Engineer: The target is an ATPase from Sinorhizobium, or possibly one domain of it: MKERFTYSTYIRCSPDLLWQALTAREVTRQYWAGTWQECDWSRGSPWRLVAPDGRTADSGEVLEADRPNKLVISWRDELHEELRQEGHSKVSYVLEEIGTSVKLTVIQESEVENSVAIAAMSKGWPHLFASVKSLLETGYPLEETRAWPVDL

The starting binder is a nanobody: EVQLVESGGGVVQPGRSLRLSCAASGFSFKLLSMHWVRQAPGKGLEWIGYIRPRGPTNYNPSLKSLVTISRDDSTNTLYLQMNSLRAEDTAIYYCAKSRTLPDDKNPIGSIKYWGKGTLVTVSS

Co-folded model of the target and the binder:
Amino acid sequence: MKERFTYSTYIRCSPDLLWQALTAREVTRQYWAGTWQECDWSRGSPWRLVAPDGRTADSGEVLEADRPNKLVISWRDELHEELRQEGHSKVSYVLEEIGTSVKLTVIQESEVENSVAIAAMSKGWPHLFASVKSLLETGYPLEETRAWPVDL
Amino acid sequence: EVQLVESGGGVVQPGRSLRLSCAASGFSFKLLSMHWVRQAPGKGLEWIGYIRPRGPTNYNPSLKSLVTISRDDSTNTLYLQMNSLRAEDTAIYYCAKSRTLPDDKNPIGSIKYWGKGTLVTVSS
């Protein structure tokens, strides 16, 4: 892989609850711009992140699903042609139980040098994970990650 | 498939308390907000309140002192505790769920999934 982004945060929850927040069909609606996920979460299953209007925002395949420890998917942006042309990157979620908290790490990797998709998500991942953390710790996701962009 | 099944309704005397239950299935109950709504005979829908994941609640201000919403995530069950019941509390009580987050300005308008309701009659 020629490009790599890594980000970690800590969330006061059980590993299995965090797994559900990352994988449950309609939970992304709360913190990820109103999207939902369509996926069986078995190795080899197709995965889609669906926009509020029904378009496929992102797509890929489950490469590894070791609940509640590790989830690896392939990931391609489907709405922005430049990003779609980069092809699939690999996104890994690693969940490590530490006391009463879980250390959540996302690793996004691509064969594309100077990947625009990874650069965009280097800003997006921290914001989304902060919203998931807020949801799980307080019941309230961050307001700024709730809505689909008006012109998209 | 989202399913919401209310229970615990019936006839109760004024001044008494009643707890309604809602069995939920077909979604990640622990991670989603749940609502109670009621409809008195001949009247429109009245939102009672919601409960978020981890337990924060928001109530209709006119009912806040009379009701308590709670959830048991181990059994996927939503509860409505009602105290000091009066004849005007006679209604069909619905368990409900938004597809997305609740809308604090229009809570009923955010609801996409409804139970069948349970009738509560407050009568001497």

Which part of the target matters here?

Analyst: Numbering sequentially along each chain, the site comprises target Leu17, Gln20, Ala21, Glu26, Val27, Arg29, Gln30, Leu135 through Thr138 and Arg146 in helices, plus Ala24, Gly139, Tyr140 and Pro141 in loops. Every structure and binding outcome we discuss is computed, not measured.

Engineer: Each mutant is compared with the incumbent, the best design so far. What does histidine in place of Pro56, in the binder's CDR2, do?

Analyst: Predicted binding is reduced. Neither the start nor the mutant has a reliable placement on the target, so contacts cannot say why.

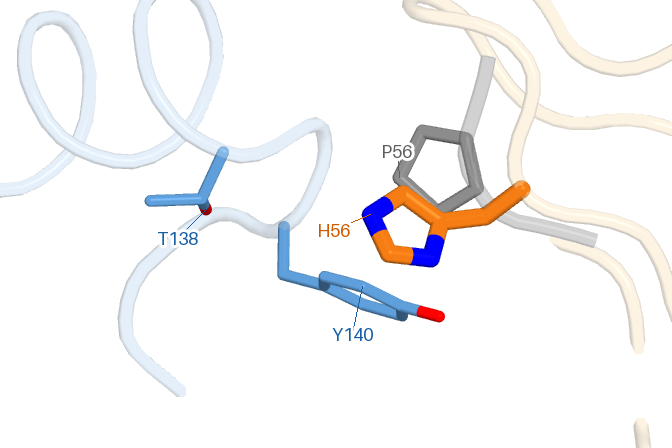
Histidine in place of Pro56 near target Thr138 and Tyr140, with the old side chain gray, the new one orange and target residues blue. Throughout, dashed lines are the polar contacts of just the one model drawn; the text goes by what most predictions agree on, which may be fewer bonds.

Engineer: And serine in place of Arg54, in the same loop?

Analyst: Predicted affinity decreases. The swap removes a long, positive side chain, but both poses are too uncertain to interpret.

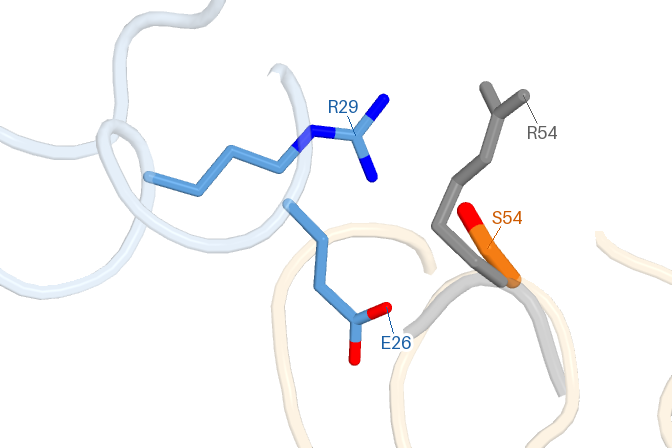
Serine in place of Arg54, with target Glu26 and Arg29 and the old binder laid onto the new pose.

Engineer: What about aspartate in place of Leu31, in CDR1?

Analyst: That mutant is a poorer predicted binder. A hydrophobic side chain becomes charged, again with no trustworthy pose before or after.

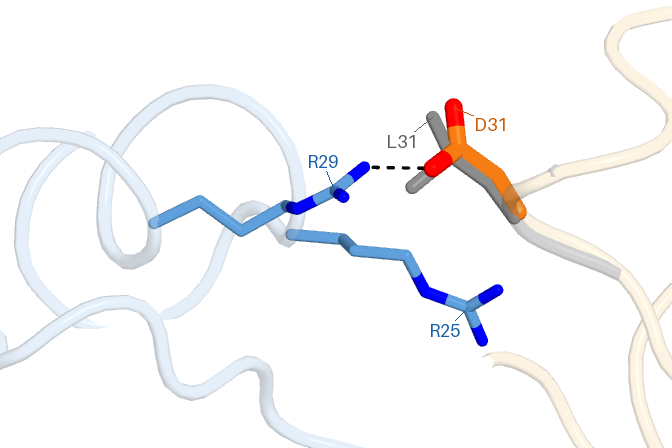
Aspartate in place of Leu31, with target Arg25 and Arg29 and the old binder overlaid on the new pose.

Engineer: Suppose we combine lysine in place of Arg52, in CDR2, with serine in place of Arg99, in CDR3?

Analyst: Predicted binding is reduced. The placement stays unresolved, and this mutant alone cannot separate the two swaps.

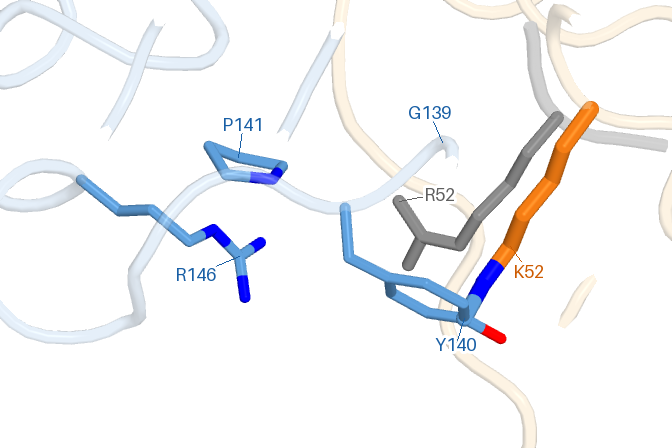
Lysine in place of Arg52, with target Gly139, Tyr140, Pro141 and Arg146.

Engineer: How about glycine in place of Arg54 together with alanine in place of Pro56?

Analyst: Predicted affinity decreases, so the start remains the incumbent. Both swaps could loosen CDR2, but there is no dependable pose to support that idea.

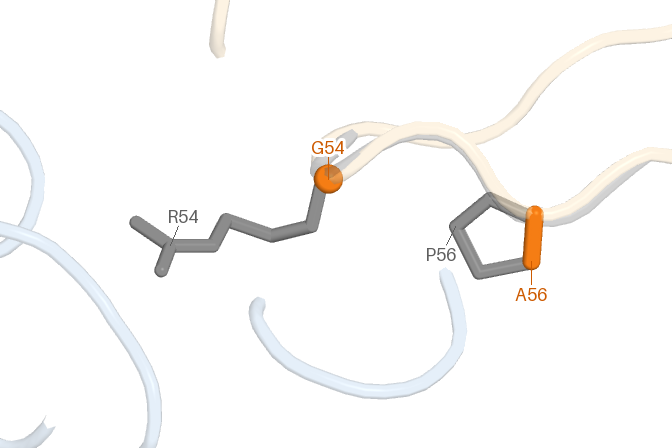
Glycine in place of Arg54 and alanine in place of Pro56, with the old binder laid onto the new pose and no target residue close enough to draw.

Engineer: What happens with glutamate in place of Thr100, in CDR3?

Analyst: Predicted binding is improved, and this mutant becomes the incumbent. The binder now takes a credible pose, in which its Glu100 forms a salt bridge with target Arg29. Pairing those opposite charges plausibly helps settle the loop.

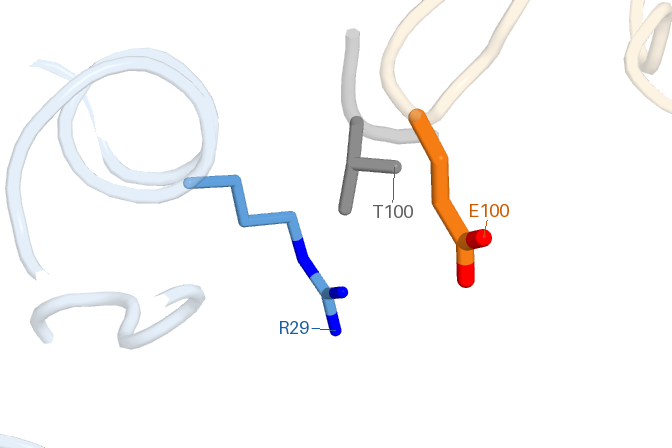
Glutamate in place of Thr100, with target Arg29.

Engineer: On that background, what does histidine in place of Pro53 do in CDR2?

Analyst: It gives a poorer predicted binder. The proline only grazes target Gln30, Leu135, Thr138 and Gly139, yet with histidine the pose becomes uncertain again. Proline's rigid ring may matter more for loop shape than for direct contact.

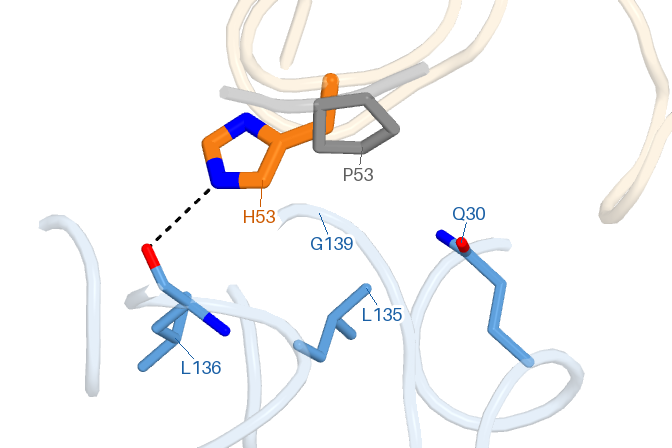
Histidine in place of Pro53, with target Gln30, Leu135, Leu136 and Gly139.

Engineer: And serine in place of Arg99, this time alone?

Analyst: Predicted affinity increases greatly, and the swap is kept. Binder Arg99 sits close to target Arg29, positive against positive, whereas Ser99 makes a backbone hydrogen bond with that residue. Relief of the repulsion is a likely reason for the gain.

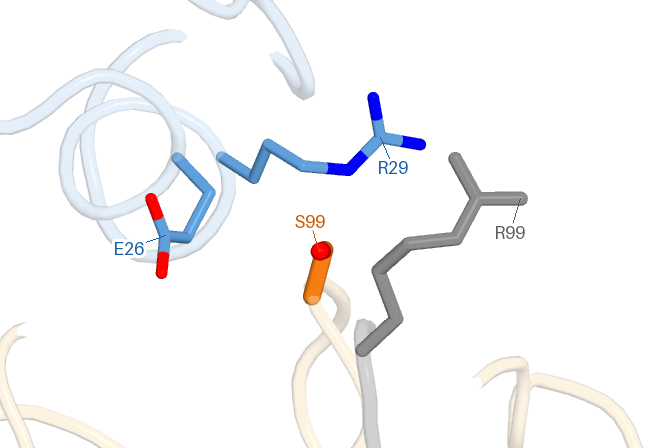
Serine in place of Arg99, with target Glu26 and Arg29.

Engineer: What about serine in place of Lys30, in the binder's CDR1?

Analyst: This is a better predicted binder and the new incumbent. The lysine rests against target Leu17, which serine hardly reaches, and binder Arg54 loses its hydrogen bond to the backbone of target Leu136. Those losses do not explain the improvement.

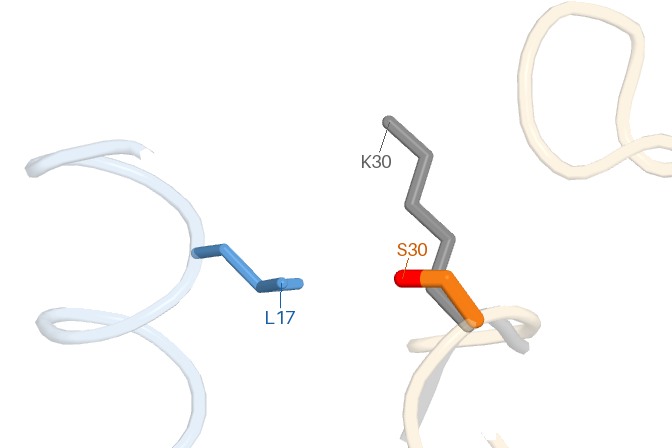
Serine in place of Lys30, with target Leu17.

Engineer: How does glycine in place of Ser99 fare?

Analyst: Predicted binding is reduced. In these models either residue only brushes target Glu26 and Arg29, so the contacts offer little explanation. Glycine lacks the hydroxyl and may leave CDR3 too flexible.

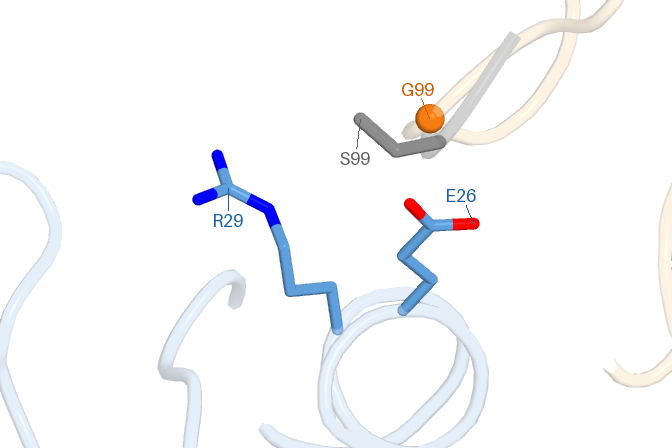
Glycine in place of Ser99, with target Glu26 and Arg29.

Engineer: Take two CDR3 swaps together: threonine in place of Glu100, restoring the starting residue, and aspartate in place of Lys112.

Analyst: Predicted affinity increases, and both are carried forward. By now binder Glu100 only skims target Arg29, as does threonine, while binder Ser99 gains a hydrogen bond to that arginine. Binder Lys112 has no consistent target contact, and the aspartate lies near target Glu26, a like-charge pairing that would ordinarily be unfavorable. The new hydrogen bond may contribute, but neither swap can be credited separately.

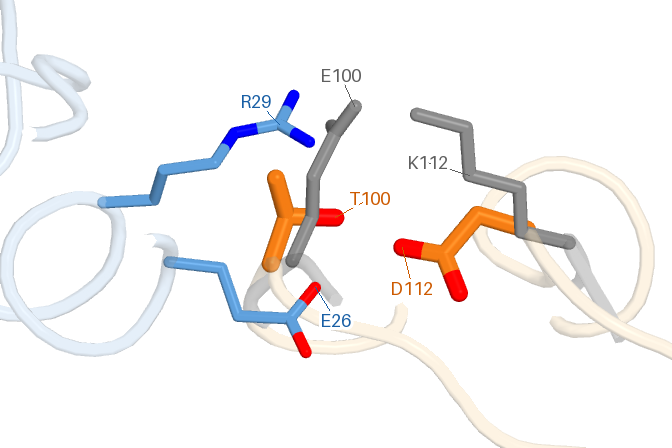
Aspartate in place of Lys112 and threonine in place of Glu100, with target Glu26 and Arg29.

Engineer: What does threonine in place of Ser99 do?

Analyst: It makes a poorer predicted binder. Both residues lie against target Glu26, but threonine loses the hydrogen bond to target Arg29. Its extra methyl group may keep it from adopting the geometry that bond needs.

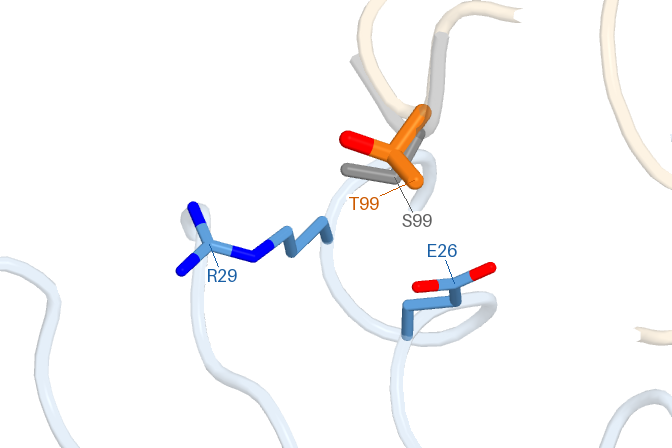
Threonine in place of Ser99, with target Glu26 and Arg29.

Engineer: And alanine in place of Arg54, in CDR2, with lysine in place of Leu101, in CDR3?

Analyst: Predicted binding is sharply reduced. In the incumbent, Arg54 once more hydrogen-bonds to the backbone of target Leu136 and lies along target Leu136, Thr138 and Gly139. Binder Leu101 nestles against target Gln30, Pro141 and Arg146. The mutant has no reliable pose. Alanine lacks arginine's reach, and lysine could be repelled by target Arg146, so either swap or both may be responsible.

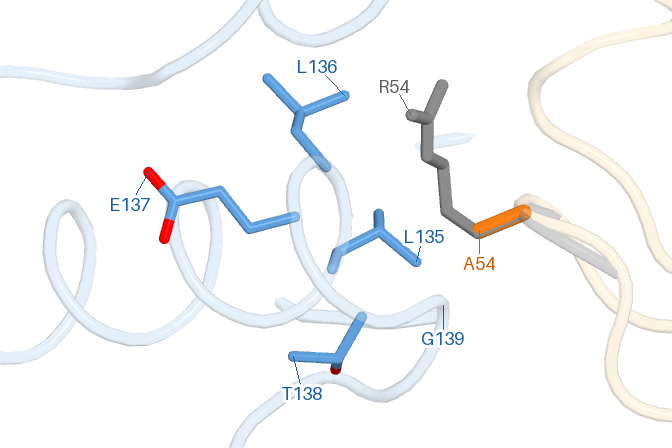
Alanine in place of Arg54, with target Leu135 through Gly139 and the mutant laid onto the earlier design's pose.

Engineer: How about serine in place of Pro53?

Analyst: Predicted affinity decreases. The proline lightly touches target Leu135, Thr138 and Gly139, and serine keeps only the faint contacts with Thr138 and Gly139. Since both a small and a bulky replacement lose out, a role for proline in shaping CDR2 seems plausible.

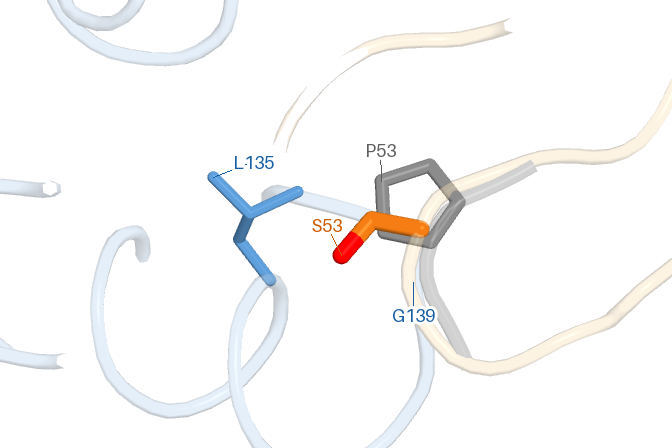
Serine in place of Pro53, with target Leu135 and Gly139.

Engineer: What happens with methionine in place of Leu31, in CDR1?

Analyst: The mutant is a far poorer predicted binder. Leucine fits against target Leu17, Gln20, Ala21 and Val27 and makes a backbone hydrogen bond with target Gln30. Methionine retains most of this, giving up Gln20 and reaching target Leu135 and Leu136. Elsewhere, binder Ser28 loses its hydrogen bond to target Gln20, binder Leu32 its packing with target Glu26, and binder Arg54 its packing with target Thr138. The longer side chain may shift the binder enough to disturb those contacts.

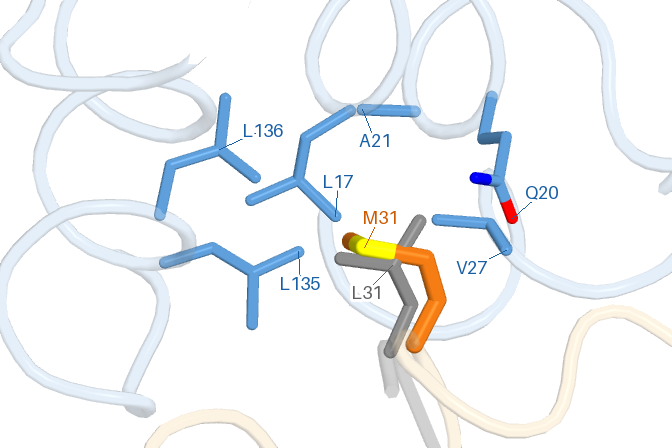
Methionine in place of Leu31, with target Leu17, Gln20, Ala21, Val27, Leu135 and Leu136.

Engineer: And lysine in place of Arg52 by itself?

Analyst: Predicted affinity decreases steeply. Both side chains lean on target Tyr140, but lysine loses arginine's hydrogen bond to the backbone of target Gly139. New packing between binder Thr100 and target Arg29 does not compensate. The charge is the same, so arginine's reach and hydrogen-bonding geometry probably matter. This swap may also be what hurts the earlier mutant that pairs it with serine in place of Arg99, though the background differs.

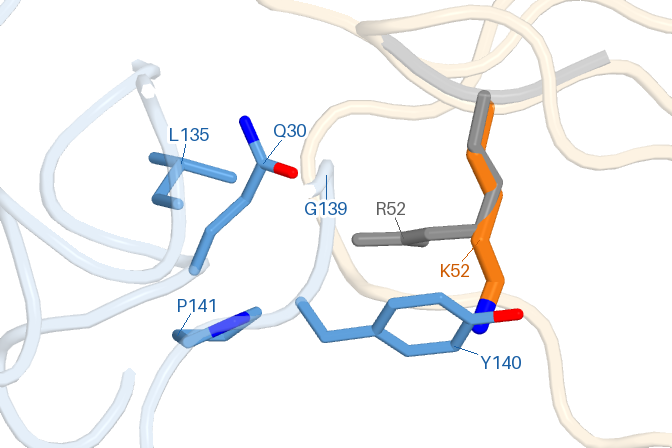
Lysine in place of Arg52, with target Gln30, Leu135, Gly139, Tyr140 and Pro141.

Engineer: Which design comes out best overall?

Analyst: The incumbent with serine in place of Lys30, serine in place of Arg99 and aspartate in place of Lys112, with position 100 back to threonine. It is a far better predicted binder than the start, and its interface is modelled with confidence. Its sequence is: EVQLVESGGGVVQPGRSLRLSCAASGFSFSLLSMHWVRQAPGKGLEWIGYIRPRGPTNYNPSLKSLVTISRDDSTNTLYLQMNSLRAEDTAIYYCAKSSTLPDDKNPIGSIDYWGKGTLVTVSS

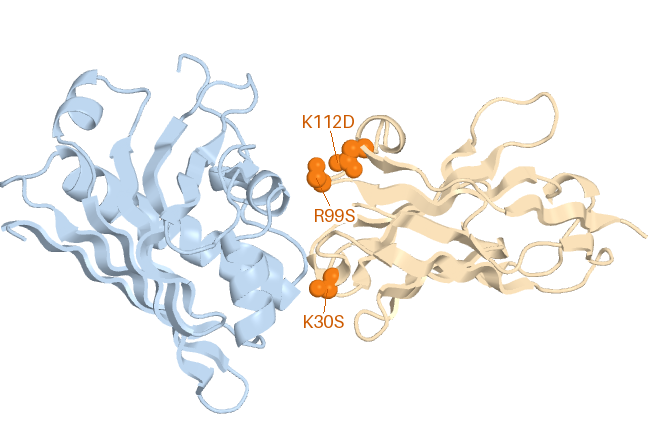
The whole final complex, with the target pale blue, the binder pale orange and the side chains that differ from the start as orange spheres.

Engineer: So what does this target want from a binder?

Analyst: In CDR1, the predictions favor leucine at position 31 against the largely hydrophobic patch of target Leu17, Ala21 and Val27. Beside it, binder Ser28 hydrogen-bonds to target Gln20, and binder Leu32 covers target Glu26 and Val27.

In CDR2, they favor arginines at 52 and 54, long donors that reach the target backbone at Gly139 and Leu136 respectively. They also favor prolines at 53 and 56, the latter resting on target Tyr140.

In CDR3, they favor a small, polar serine at 99 facing target Arg29. The best model also has binder Lys97 in a salt bridge with target Glu26, and hydrophobic binder Leu101 against target Pro141 and its neighbors.

The predictions argue against arginine at binder position 99, next to the target's own positive charge, and against changing binder Arg54 and Leu101 together to alanine and lysine. Even conservative swaps call for caution: methionine at 31, lysine at 52 and threonine at 99 each keep the general chemistry, yet each costs an interface hydrogen bond and reduces predicted binding.